# Mutating an antibody Fv against KhpA

The target is the RNA-binding protein KhpA from Clostridia: MADLNKLLTDISRSIVDDPDGVTVTEISNENGTVCFELNVSENDVGKVIGRHGRIAKAIRMVMKAAASTEGKRVSVDIR

The starting antibody Fv, with heavy and light chains each numbered sequentially: VH: QVQLQQSGAELVRPGTSVKISCKASGYALLGYHIGWVKQRPGHGLEWIGDIIIVDGETNYNEKFKGKATLTADTSSSTAYMQLSSLTSEDSAVYFCATRVGDYVYWGQGTTLTVSS VL: DIQMTQSSSSFSVSLGDRTTITCKASEDIKNRLAWFQQKPGNAPRLLISGGSTLATGVPSRFSGSGSGKDYTLSITSLQTEDVATYYCQQDRRRPYTFGGGTKLEIK

The predicted pose of the binder on its target:
Amino acid sequence: MADLNKLLTDISRSIVDDPDGVTVTEISNENGTVCFELNVSENDVGKVIGRHGRIAKAIRMVMKAAASTEGKRVSVDIR
Amino acid sequence: QVQLQQSGAELVRPGTSVKISCKASGYALLGYHIGWVKQRPGHGLEWIGDIIIVDGETNYNEKFKGKATLTADTSSSTAYMQLSSLTSEDSAVYFCATRVGDYVYWGQGTTLTVSS
Amino acid sequence: DIQMTQSSSSFSVSLGDRTTITCKASEDIKNRLAWFQQKPGNAPRLLISGGSTLATGVPSRFSGSGSGKDYTLSITSLQTEDVATYYCQQDRRRPYTFGGGTKLEIK
């Protein structure tokens, strides 16, 4: 079983300056959809979002692919 | 420095459509959900839906499916809400808003008046 | 959909007094509750997030409490600038619904 929380956490920690400021919270897990809330340190928001939002889009695409291999859907809210 | 700037007031006839814009200043907002809220006098606040500007992903309140269509343009950092088949029930102030950490940023509101 | 109920639509309260505004959810929202203040002609202003976290720049006379389905906004030492309508909103799951609002007036 893929650990979607760990995956999102590991990706996020790998691209920020403050890995200890990364938290991933499961908001809900209903009807085959799991929703995560991603928090990072204020100075790291730009790294997670990326220029023109491209990093955030890439993170969401990877998470959707990983969830799909488990027959699940995933949503990531960046906070 | 973060700001949501909405388009101006609209006065329109029933049965037409209108498109309200919400420009996000601060490129970090492109990866956050931009929500839309309706406020009619005496009816409080209603959440319409949200959209992520960078990929166009939308979520709708079932009440507003068929009424509201949310779109976005990444290059202009702008979210849009189109309201169709307008009636007097659509006369309201419409807000865009986004939550970033412990902050919530609101646009200034767009007043829509549907008059026969 | 999660229904949010604010049982009182309006209060009249004396300057300097304490008042509370309540908000009840139809199911456990796990502290995913915000309180907003809105004055006529303005966008709402965040007061409290997460049920109890005071937003930056909000006077400490505002506080939030509660858990599960039942939440309370407290205002101590009421000031004239506190005349406004107060809304709760849940962000536990979409659609992110609001309470009906509570209008606060000074006697």
């Amino acid at each position: 079983m893929a650990d979607l929380n760990k995956l999102l956490t590991d990706i996020s920690r790998s691209i920020v300056d403050d890995p200890d400021g990364v938290t991933v919270t499961e908001i809900s897990n209903e009807n085959g959809t799991v929703c995560f809330e991603l928090n990072v340190s204020e100075n790291d928001v730009g790294k997670v979002i990326g220029r023109h939002g491209r990093i955030a889009k890439a993170i969401r695409m990877v998470m959707k692919a990983a969830a799909s291999t488990e027959g699940k859907r995933v949503s990531v809210d960046i906070r | 420095q973060v700001q949501l700037q909405q388009s101006g007031a609209e006065l329109v006839r029933p049965g037409t459509s209108v498109k309200i814009s919400c420009k996000a200043s601060g490129y970090a907002l492109l990866g956050y959900h931009i929500g839309w809220v309706k406020q009619r006098p005496g009816h409080g606040l209603e959440w319409i839906g949200d959209i992520i500007i960078v990929d166009g992903e939308t979520n709708y309140n079932e009440k507003f499916k068929g009424k509201a269509t949310l779109t976005a343009d990444t290059s202009s950092s702008t979210a849009y809400m189109q309201l169709s088949s307008l009636t007097s029930e659509d006369s309201a102030v419409y807000f865009c808003a986004t939550r970033v950490g412990d902050y919530v940023y609101w646009g200034q509101g767009t007043t829509l008046t549907v008059s026969s | 959909d999660i229904q949010m109920t604010q049982s009182s639509s309006s209060f009249s309260v004396s300057l300097g007094d304490r008042t509370t505004i309540t908000c009840k959810a139809s199911e456990d929202i796990k502290n995913r509750l915000a309180w907003f203040q809105q004055k006529p002609g303005n966008a709402p202003r965040l007061l409290i997030s997460g049920g109890s976290t005071l937003a930056t720049g909000v006077p400490s006379r505002f506080s939030g409490s509660g858990s599960g389905k039942d939440y309370t906004l407290s205002i101590t030492s009421l000031q004239t600038e506190d005349v406004a309508t107060y809304y709760c909103q849940q962000d536990r799951r979409r659609p992110y619904t609001f309470g009906g609002g509570t209008k606060l007036e000074i006697k």

Every structure here is computed, and every verdict on binding comes from a prediction about the interface, not from a measurement.

## Mutant 1

Q: In the starting design, our first reference, heavy Gly31 hydrogen-bonds through its backbone to target Arg60, and heavy Tyr32 rests on target Ile49 and Ile78. Heavy Arg99 and light Arg32 lie near the like-charged target Arg79, the latter also pairing with target Glu37. What do heavy Gly31Asp, Tyr32Leu and Arg99Thr with light Arg32Tyr do?

A: Predicted binding is weaker, so the reference stays. The mutant cannot be placed reliably on the target, and no one mutation can be blamed.

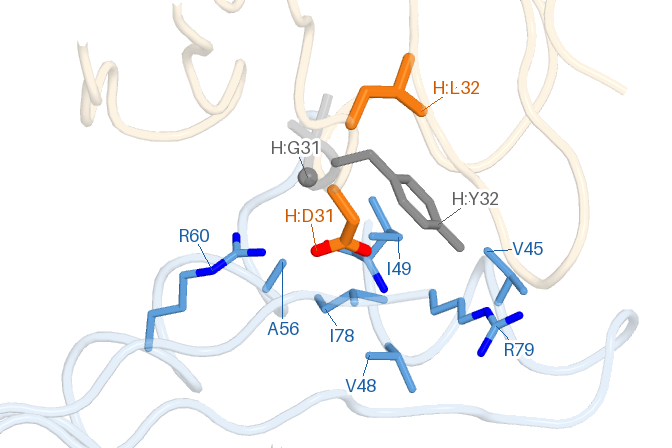
Heavy Gly31Asp and Tyr32Leu, overlaid on the reference pose near target Ile49, Arg60 and Ile78, with old side chains gray, new ones orange and target residues blue. Only one of the repeated predictions is pictured each time, with dashes for its possible hydrogen bonds; the text counts only contacts that most of the models share.

## Mutant 2

Q: Heavy Glu57, in CDR-H2, forms a salt bridge with target Lys64. How does the shorter side chain of Glu57Asp fare?

A: Predicted binding is about the same, and Glu57 stays. Aspartate still reaches the lysine, suggesting that either acid can serve.

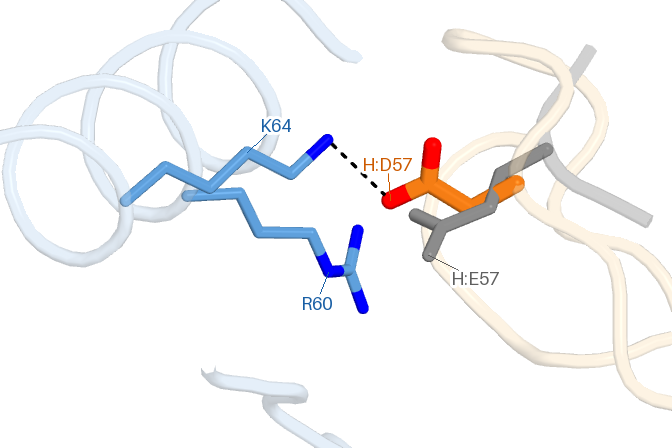
Heavy Glu57Asp beside target Arg60 and Lys64.

## Mutant 3

Q: Heavy Gly31 and Tyr32 face target Arg60, Ile49 and Ile78. Light Arg94 pairs with target Asp77, which light Tyr96 only grazes. What follows from heavy Gly31Phe and Tyr32Trp with light Arg94Tyr and Tyr96Met?

A: This mutant is predicted to bind more weakly and is dropped. Its pose is uncertain. Added bulk in CDR-H1 or removal of the light-chain charge could each contribute.

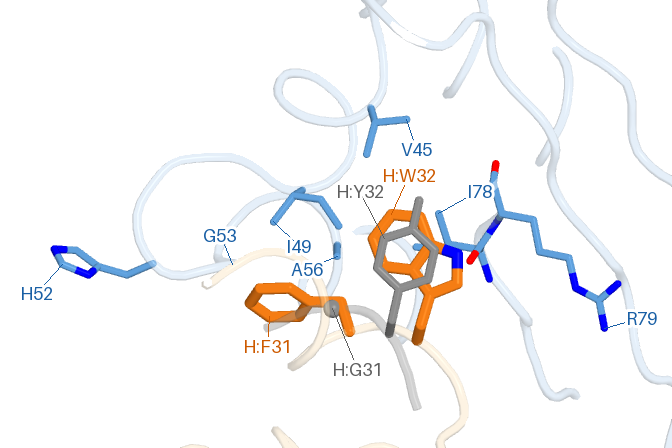
Heavy Tyr32Trp and Gly31Phe near target Ile49, His52 and Ile78.

## Mutant 4

Q: Heavy Ala28, in CDR-H1, just brushes Ile49 on a target helix. What does Ala28Pro change?

A: Predicted binding hardly moves, so the reference stands. Proline sits against Ile49, while heavy Tyr27 now touches target Gly46 and hydrogen-bonds to its backbone. These extra contacts bring no evident gain.

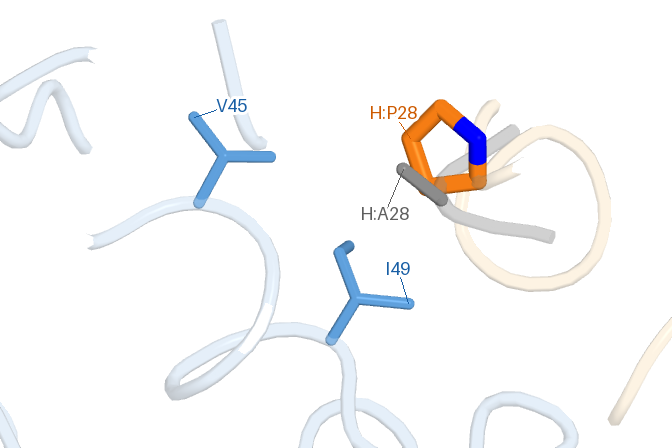
Heavy Ala28Pro beside target Val45 and Ile49.

## Mutant 5

Q: Heavy Tyr27 skims target Ile49 and Gly50, and heavy Val54 lies against target Gly53 and Lys57. What happens with Tyr27Gly and Val54Thr?

A: The pair leaves predicted binding roughly unchanged and is not kept. Gly27 has no lasting contact, and Thr54 only grazes target His52, Gly53 and Lys57. Neither original side chain seems essential.

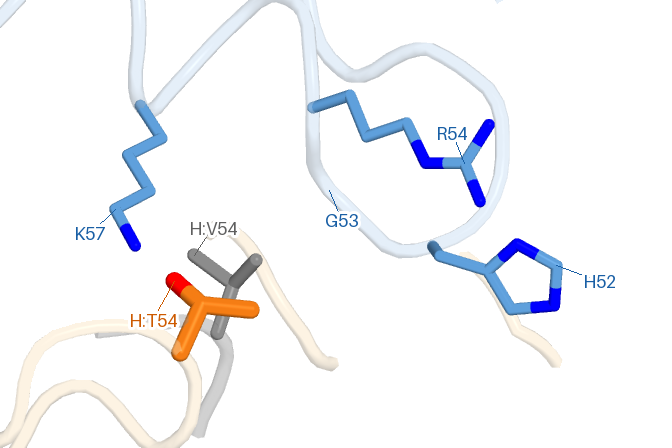
Heavy Val54Thr near target His52, Gly53 and Lys57.

## Mutant 6

Q: Heavy Gly31 meets target Arg60 through its backbone. What is the effect of Gly31Tyr alone?

A: The mutant is predicted to bind more weakly, so glycine stays. No dependable pose emerges. The site may lack room for a large side chain, or the loop may need glycine's backbone freedom. Either would fit the mutants carrying aspartate and phenylalanine here.

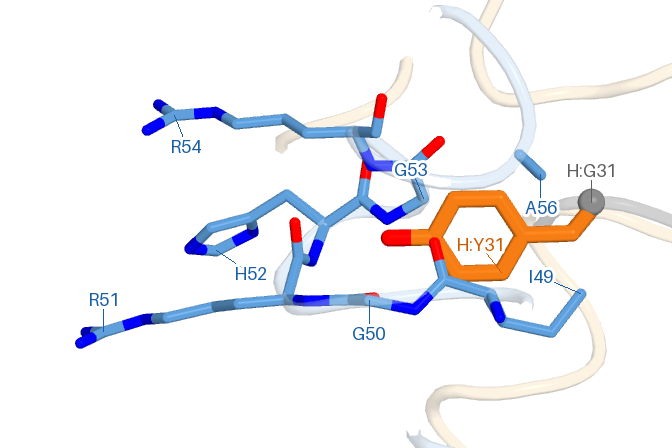
Heavy Gly31Tyr, overlaid on the reference pose near target Ile49, His52 and Gly53.

## Mutant 7

Q: The ring of heavy Tyr32 covers target Ile49 and Ile78. How does Tyr32Leu do by itself?

A: Weaker binding is predicted, and the reference is unchanged. With the pose unresolved, we can only infer that being hydrophobic is not enough, and that tyrosine's particular shape or hydroxyl suits this patch.

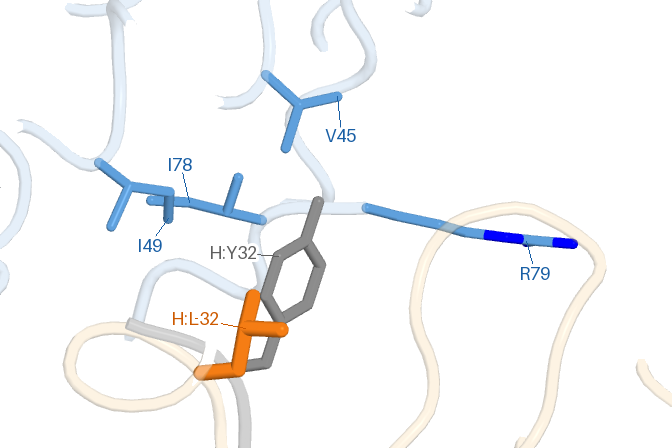
Heavy Tyr32Leu near target Val45, Ile49, Ile78 and Arg79.

## Mutant 8

Q: Heavy Gly101, in CDR-H3, makes only glancing contact with target Arg79. What comes of Gly101Arg?

A: It is predicted to bind more tightly and becomes the reference. Arg101 hydrogen-bonds to the backbone of target Val40 and Arg79 and lies along target Glu42 and Val45. Its length and hydrogen-bond donors probably let it use a surface that glycine cannot reach.

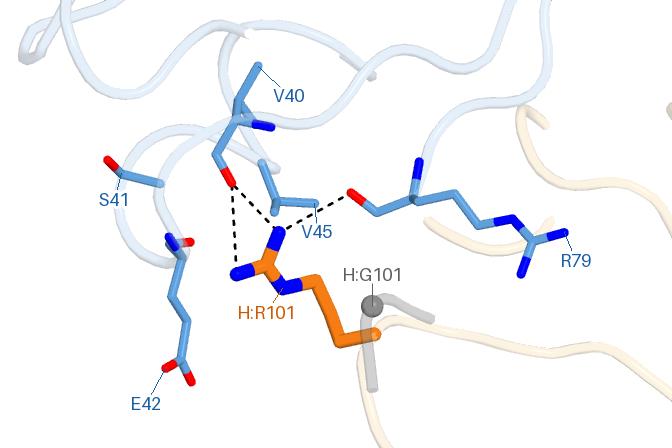
Heavy Gly101Arg among target Val40, Glu42, Val45 and Arg79.

## Mutant 9

Q: Next door, heavy Asp102 has no persistent contact with the target. What does reversing its charge with Asp102Lys do?

A: Predicted binding stays level, and Asp102 is retained. Lysine also fails to engage the target, which probably explains the indifference, although heavy Arg101 now leans on target Arg79.

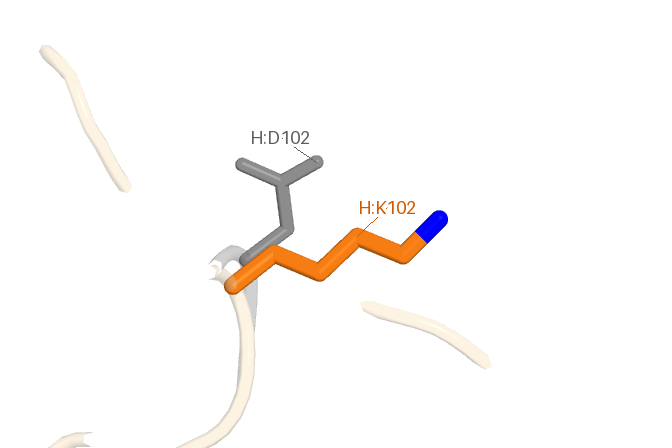
Heavy Asp102Lys, with no target residue near enough to draw.

## Mutant 10

Q: In the current reference, heavy Tyr27 rests against target His52. Does Tyr27Val make a difference?

A: There is little change in predicted binding, so the reference holds. Valine loses the contact. As glycine was also tolerated here, position 27 looks peripheral.

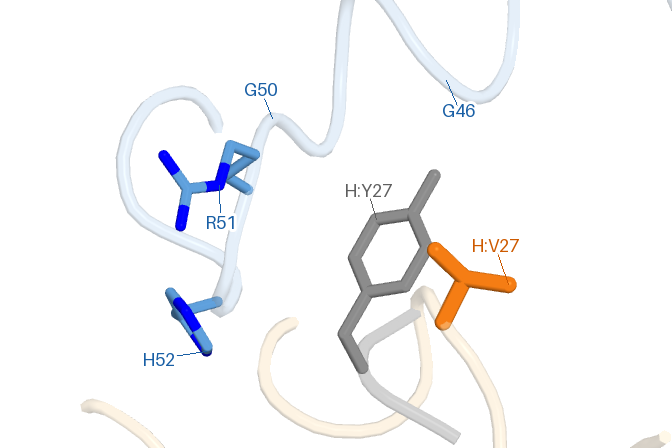
Heavy Tyr27Val near target Gly50 and His52.

## Mutant 11

Q: Heavy Tyr32 covers target Ile49 and Ile78. Around target Arg79, light Asp91 forms a salt bridge, while heavy Arg99 and light Arg32, the partner of target Glu37, bring like charges. What about heavy Tyr32Phe and Arg99Leu with light Arg32Thr and Asp91Asn?

A: Predicted binding is far weaker, and the mutant is discarded. It has no trustworthy pose. Removing a hydroxyl and several charges together leaves the cause open.

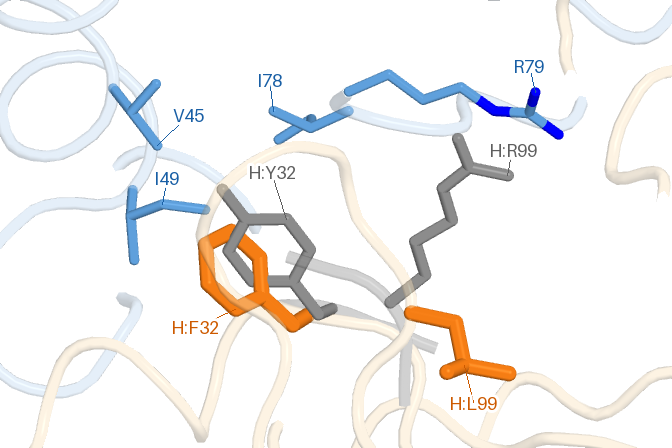
Heavy Tyr32Phe and Arg99Leu near target Ile49, Ile78 and Arg79.

## Mutant 12

Q: Heavy Ala28 brushes target Ile49, and light Asp91 pairs with target Arg79. How do heavy Ala28Tyr and light Asp91Asn fare together?

A: The mutant is predicted to bind far more tightly and is the new reference. Tyr28 spreads over target Val45, Gly46 and Ile49, while Asn91 makes no lasting contact. Heavy Tyr32 gains a hydrogen bond to the backbone of target Arg79, and heavy Arg99 no longer sits near that residue's charge. A broad ring plausibly covers the helix better than alanine or proline, but the mutations share the credit.

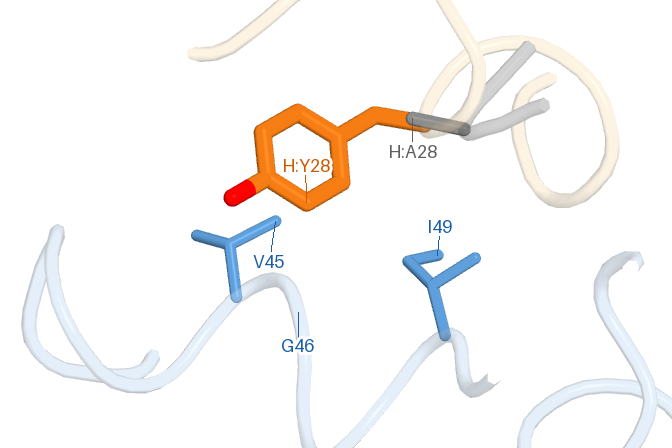
Heavy Ala28Tyr against target Val45, Gly46 and Ile49.

## Mutant 13

Q: Light Arg32, in CDR-L1, touches target Ile27 and forms a salt bridge with target Glu37. What does Arg32Tyr do alone?

A: Predicted binding is much as before, so arginine stays. Tyrosine touches both residues and hydrogen-bonds to Glu37, apparently an adequate substitute. Meanwhile heavy Tyr32, Arg101 and Asp102 lose polar links to target Arg79, and heavy Arg99 nears it again, with no clear net cost.

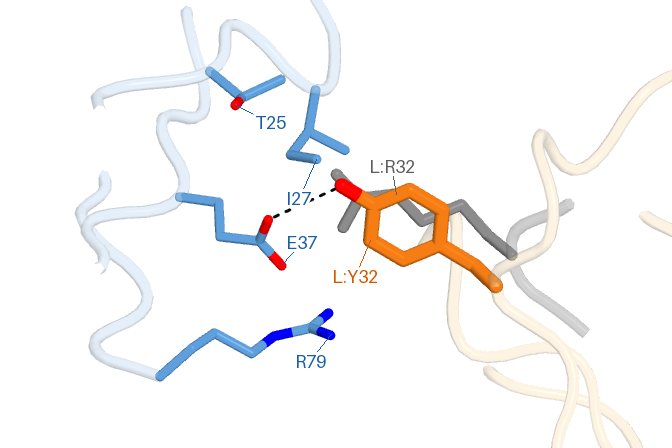
Light Arg32Tyr beside target Ile27, Glu37 and Arg79.

## Mutant 14

Q: Heavy Tyr27 now has no regular target contact, heavy Tyr28 covers target Val45, Gly46 and Ile49, and heavy Arg101 bonds to the backbone of target Val40 and Arg79. Light Arg94 pairs with target Asp77. What results from heavy Tyr27Arg, Tyr28Asn and Arg101Leu with light Arg94Thr?

A: Far weaker binding is predicted, and none is kept. The model finds no reliable placement. Stripping ring packing, hydrogen bonds and a salt bridge at once probably removes too much support.

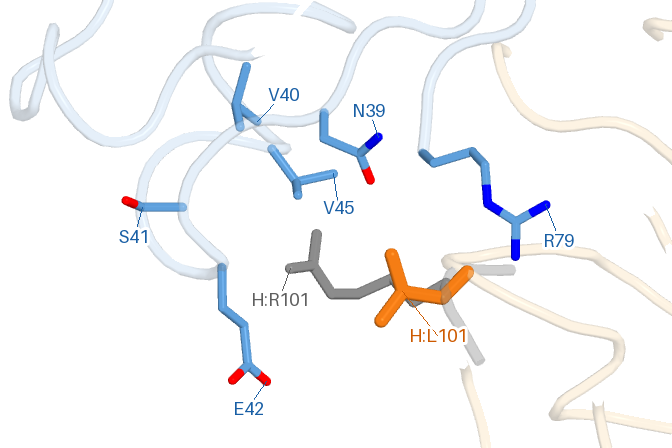
Heavy Arg101Leu near target Val40, Glu42, Val45 and Arg79.

## Mutant 15

Q: Heavy Val100, in CDR-H3, does not consistently touch the target. What does the extra carbon of Val100Leu do?

A: This mutant is predicted to bind far more weakly, so valine stays. Leucine does reach target Val45, Ile78 and Arg79, and heavy Arg99 pairs with target Asp77. However, heavy Tyr32 loses its hold on target Arg79, heavy Val54 leaves target Gly53, and heavy Arg99 and light Arg32 approach Arg79's positive charge. Leucine may displace its neighbours, though the contacts alone do not explain so large a drop.

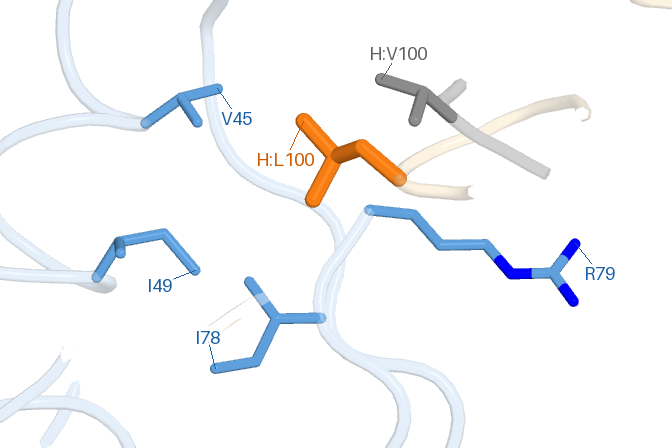
Heavy Val100Leu among target Val45, Ile78 and Arg79.

## Mutant 16

Q: Heavy Leu30 touches target His52, and heavy His33 touches target Asp77. In CDR-L3, light Arg92 hydrogen-bonds to the backbone of target Ile27, and light Arg93 pairs with target Glu30. What happens with heavy Leu30Gln and His33Ala plus light Arg92Tyr and Arg93Lys?

A: Predicted binding is far stronger, making this the reference. Gln30 still touches His52, Ala33 has no steady partner, and Tyr92 and Lys93 both lie against Ile27. Heavy Asp55 gains salt bridges with target Arg60 and Lys64. Heavy Gly31 and Tyr32 lose their hydrogen bonds to the target, and heavy Tyr28 leaves target Val45. The Fv may have settled into better charge pairing, but no single mutation can claim the gain.

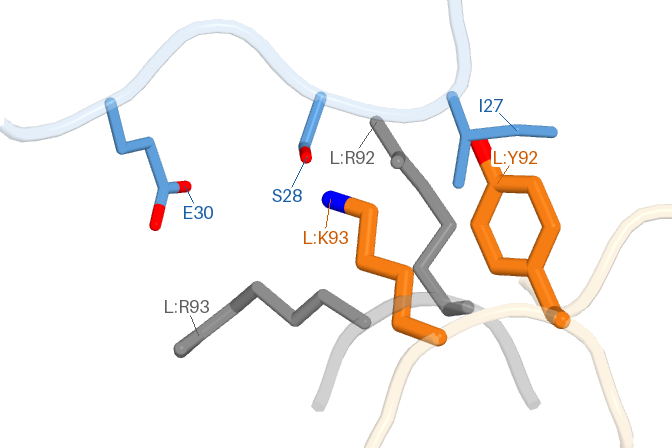
Light Arg93Lys and Arg92Tyr near target Ile27, Ser28 and Glu30.

## Mutant 17

Q: Heavy Arg101 hydrogen-bonds to target Asn39 and the backbone of target Val40 and Arg79. Light Arg32 pairs with target Glu37, close to Arg79. What do heavy Arg101Leu and light Arg32Tyr do together?

A: The mutant is predicted to bind more weakly and is set aside. Leu101 keeps the packing against target Glu42 and Val45 but loses the hydrogen bonds. Light Tyr32 touches target Ile27 and bonds to Glu37, and heavy Asp55 shifts its packing from target Arg60 to Lys57. Since light Arg32Tyr was neutral in an earlier reference, losing Arg101 is the likelier cause.

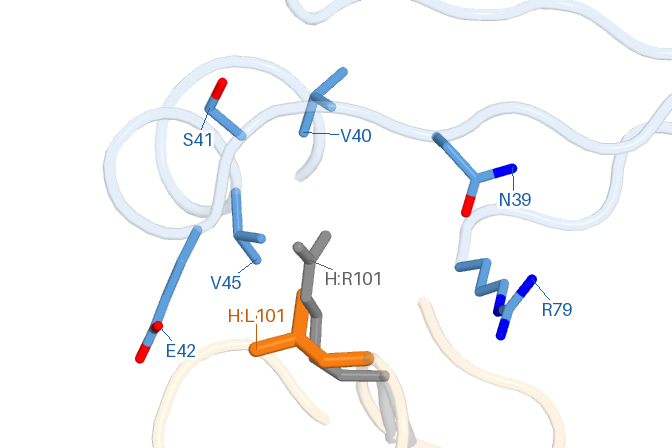
Heavy Arg101Leu beside target Asn39, Val40, Glu42, Val45 and Arg79.

## What KhpA wants from a binder

The best design is mutant 16, which has a confidently modelled interface and is predicted to bind far more tightly than the start. It carries heavy Ala28Tyr, Leu30Gln, His33Ala and Gly101Arg, and light Asp91Asn, Arg92Tyr and Arg93Lys.

Its sequence is: VH: QVQLQQSGAELVRPGTSVKISCKASGYYLQGYAIGWVKQRPGHGLEWIGDIIIVDGETNYNEKFKGKATLTADTSSSTAYMQLSSLTSEDSAVYFCATRVRDYVYWGQGTTLTVSS VL: DIQMTQSSSSFSVSLGDRTTITCKASEDIKNRLAWFQQKPGNAPRLLISGGSTLATGVPSRFSGSGSGKDYTLSITSLQTEDVATYYCQQNYKRPYTFGGGTKLEIK

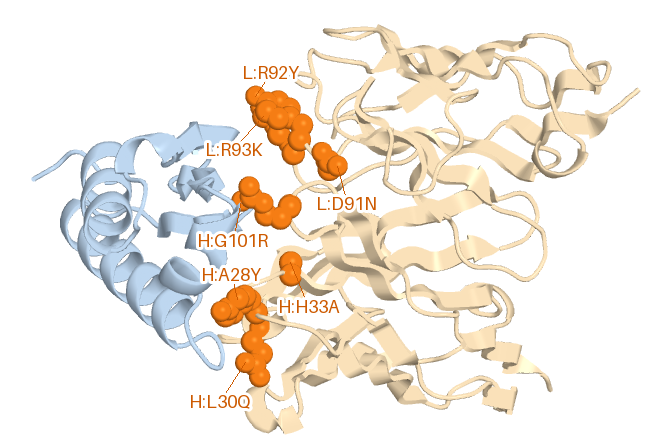
The final complex, with the target pale blue, the binder pale orange and side chains that differ from the start as orange spheres.

The predictions favor tyrosines at heavy 28 and 32 around target Ile49, and a long hydrogen-bond donor, arginine, at heavy 101 to reach target Asn39 and the backbone of Val40 and Arg79. Only heavy 32 and 101 among these are supported by single mutations.

The favored interface also matches charges. Acids at heavy 55 and 57 face target Arg60 and Lys64, and light Arg94 faces target Asp77. Target Glu37 pairs with heavy Arg99 and light Arg32, though tyrosine can replace the latter. Light Tyr92 and Lys93 cover target Ile27, while heavy 27 tolerates smaller residues.

The predictions argue against bulk at heavy Gly31, leucine in place of heavy Tyr32 or Val100, and removing several anchoring side chains together. An added contact appears to help only when the surrounding interface can accommodate it.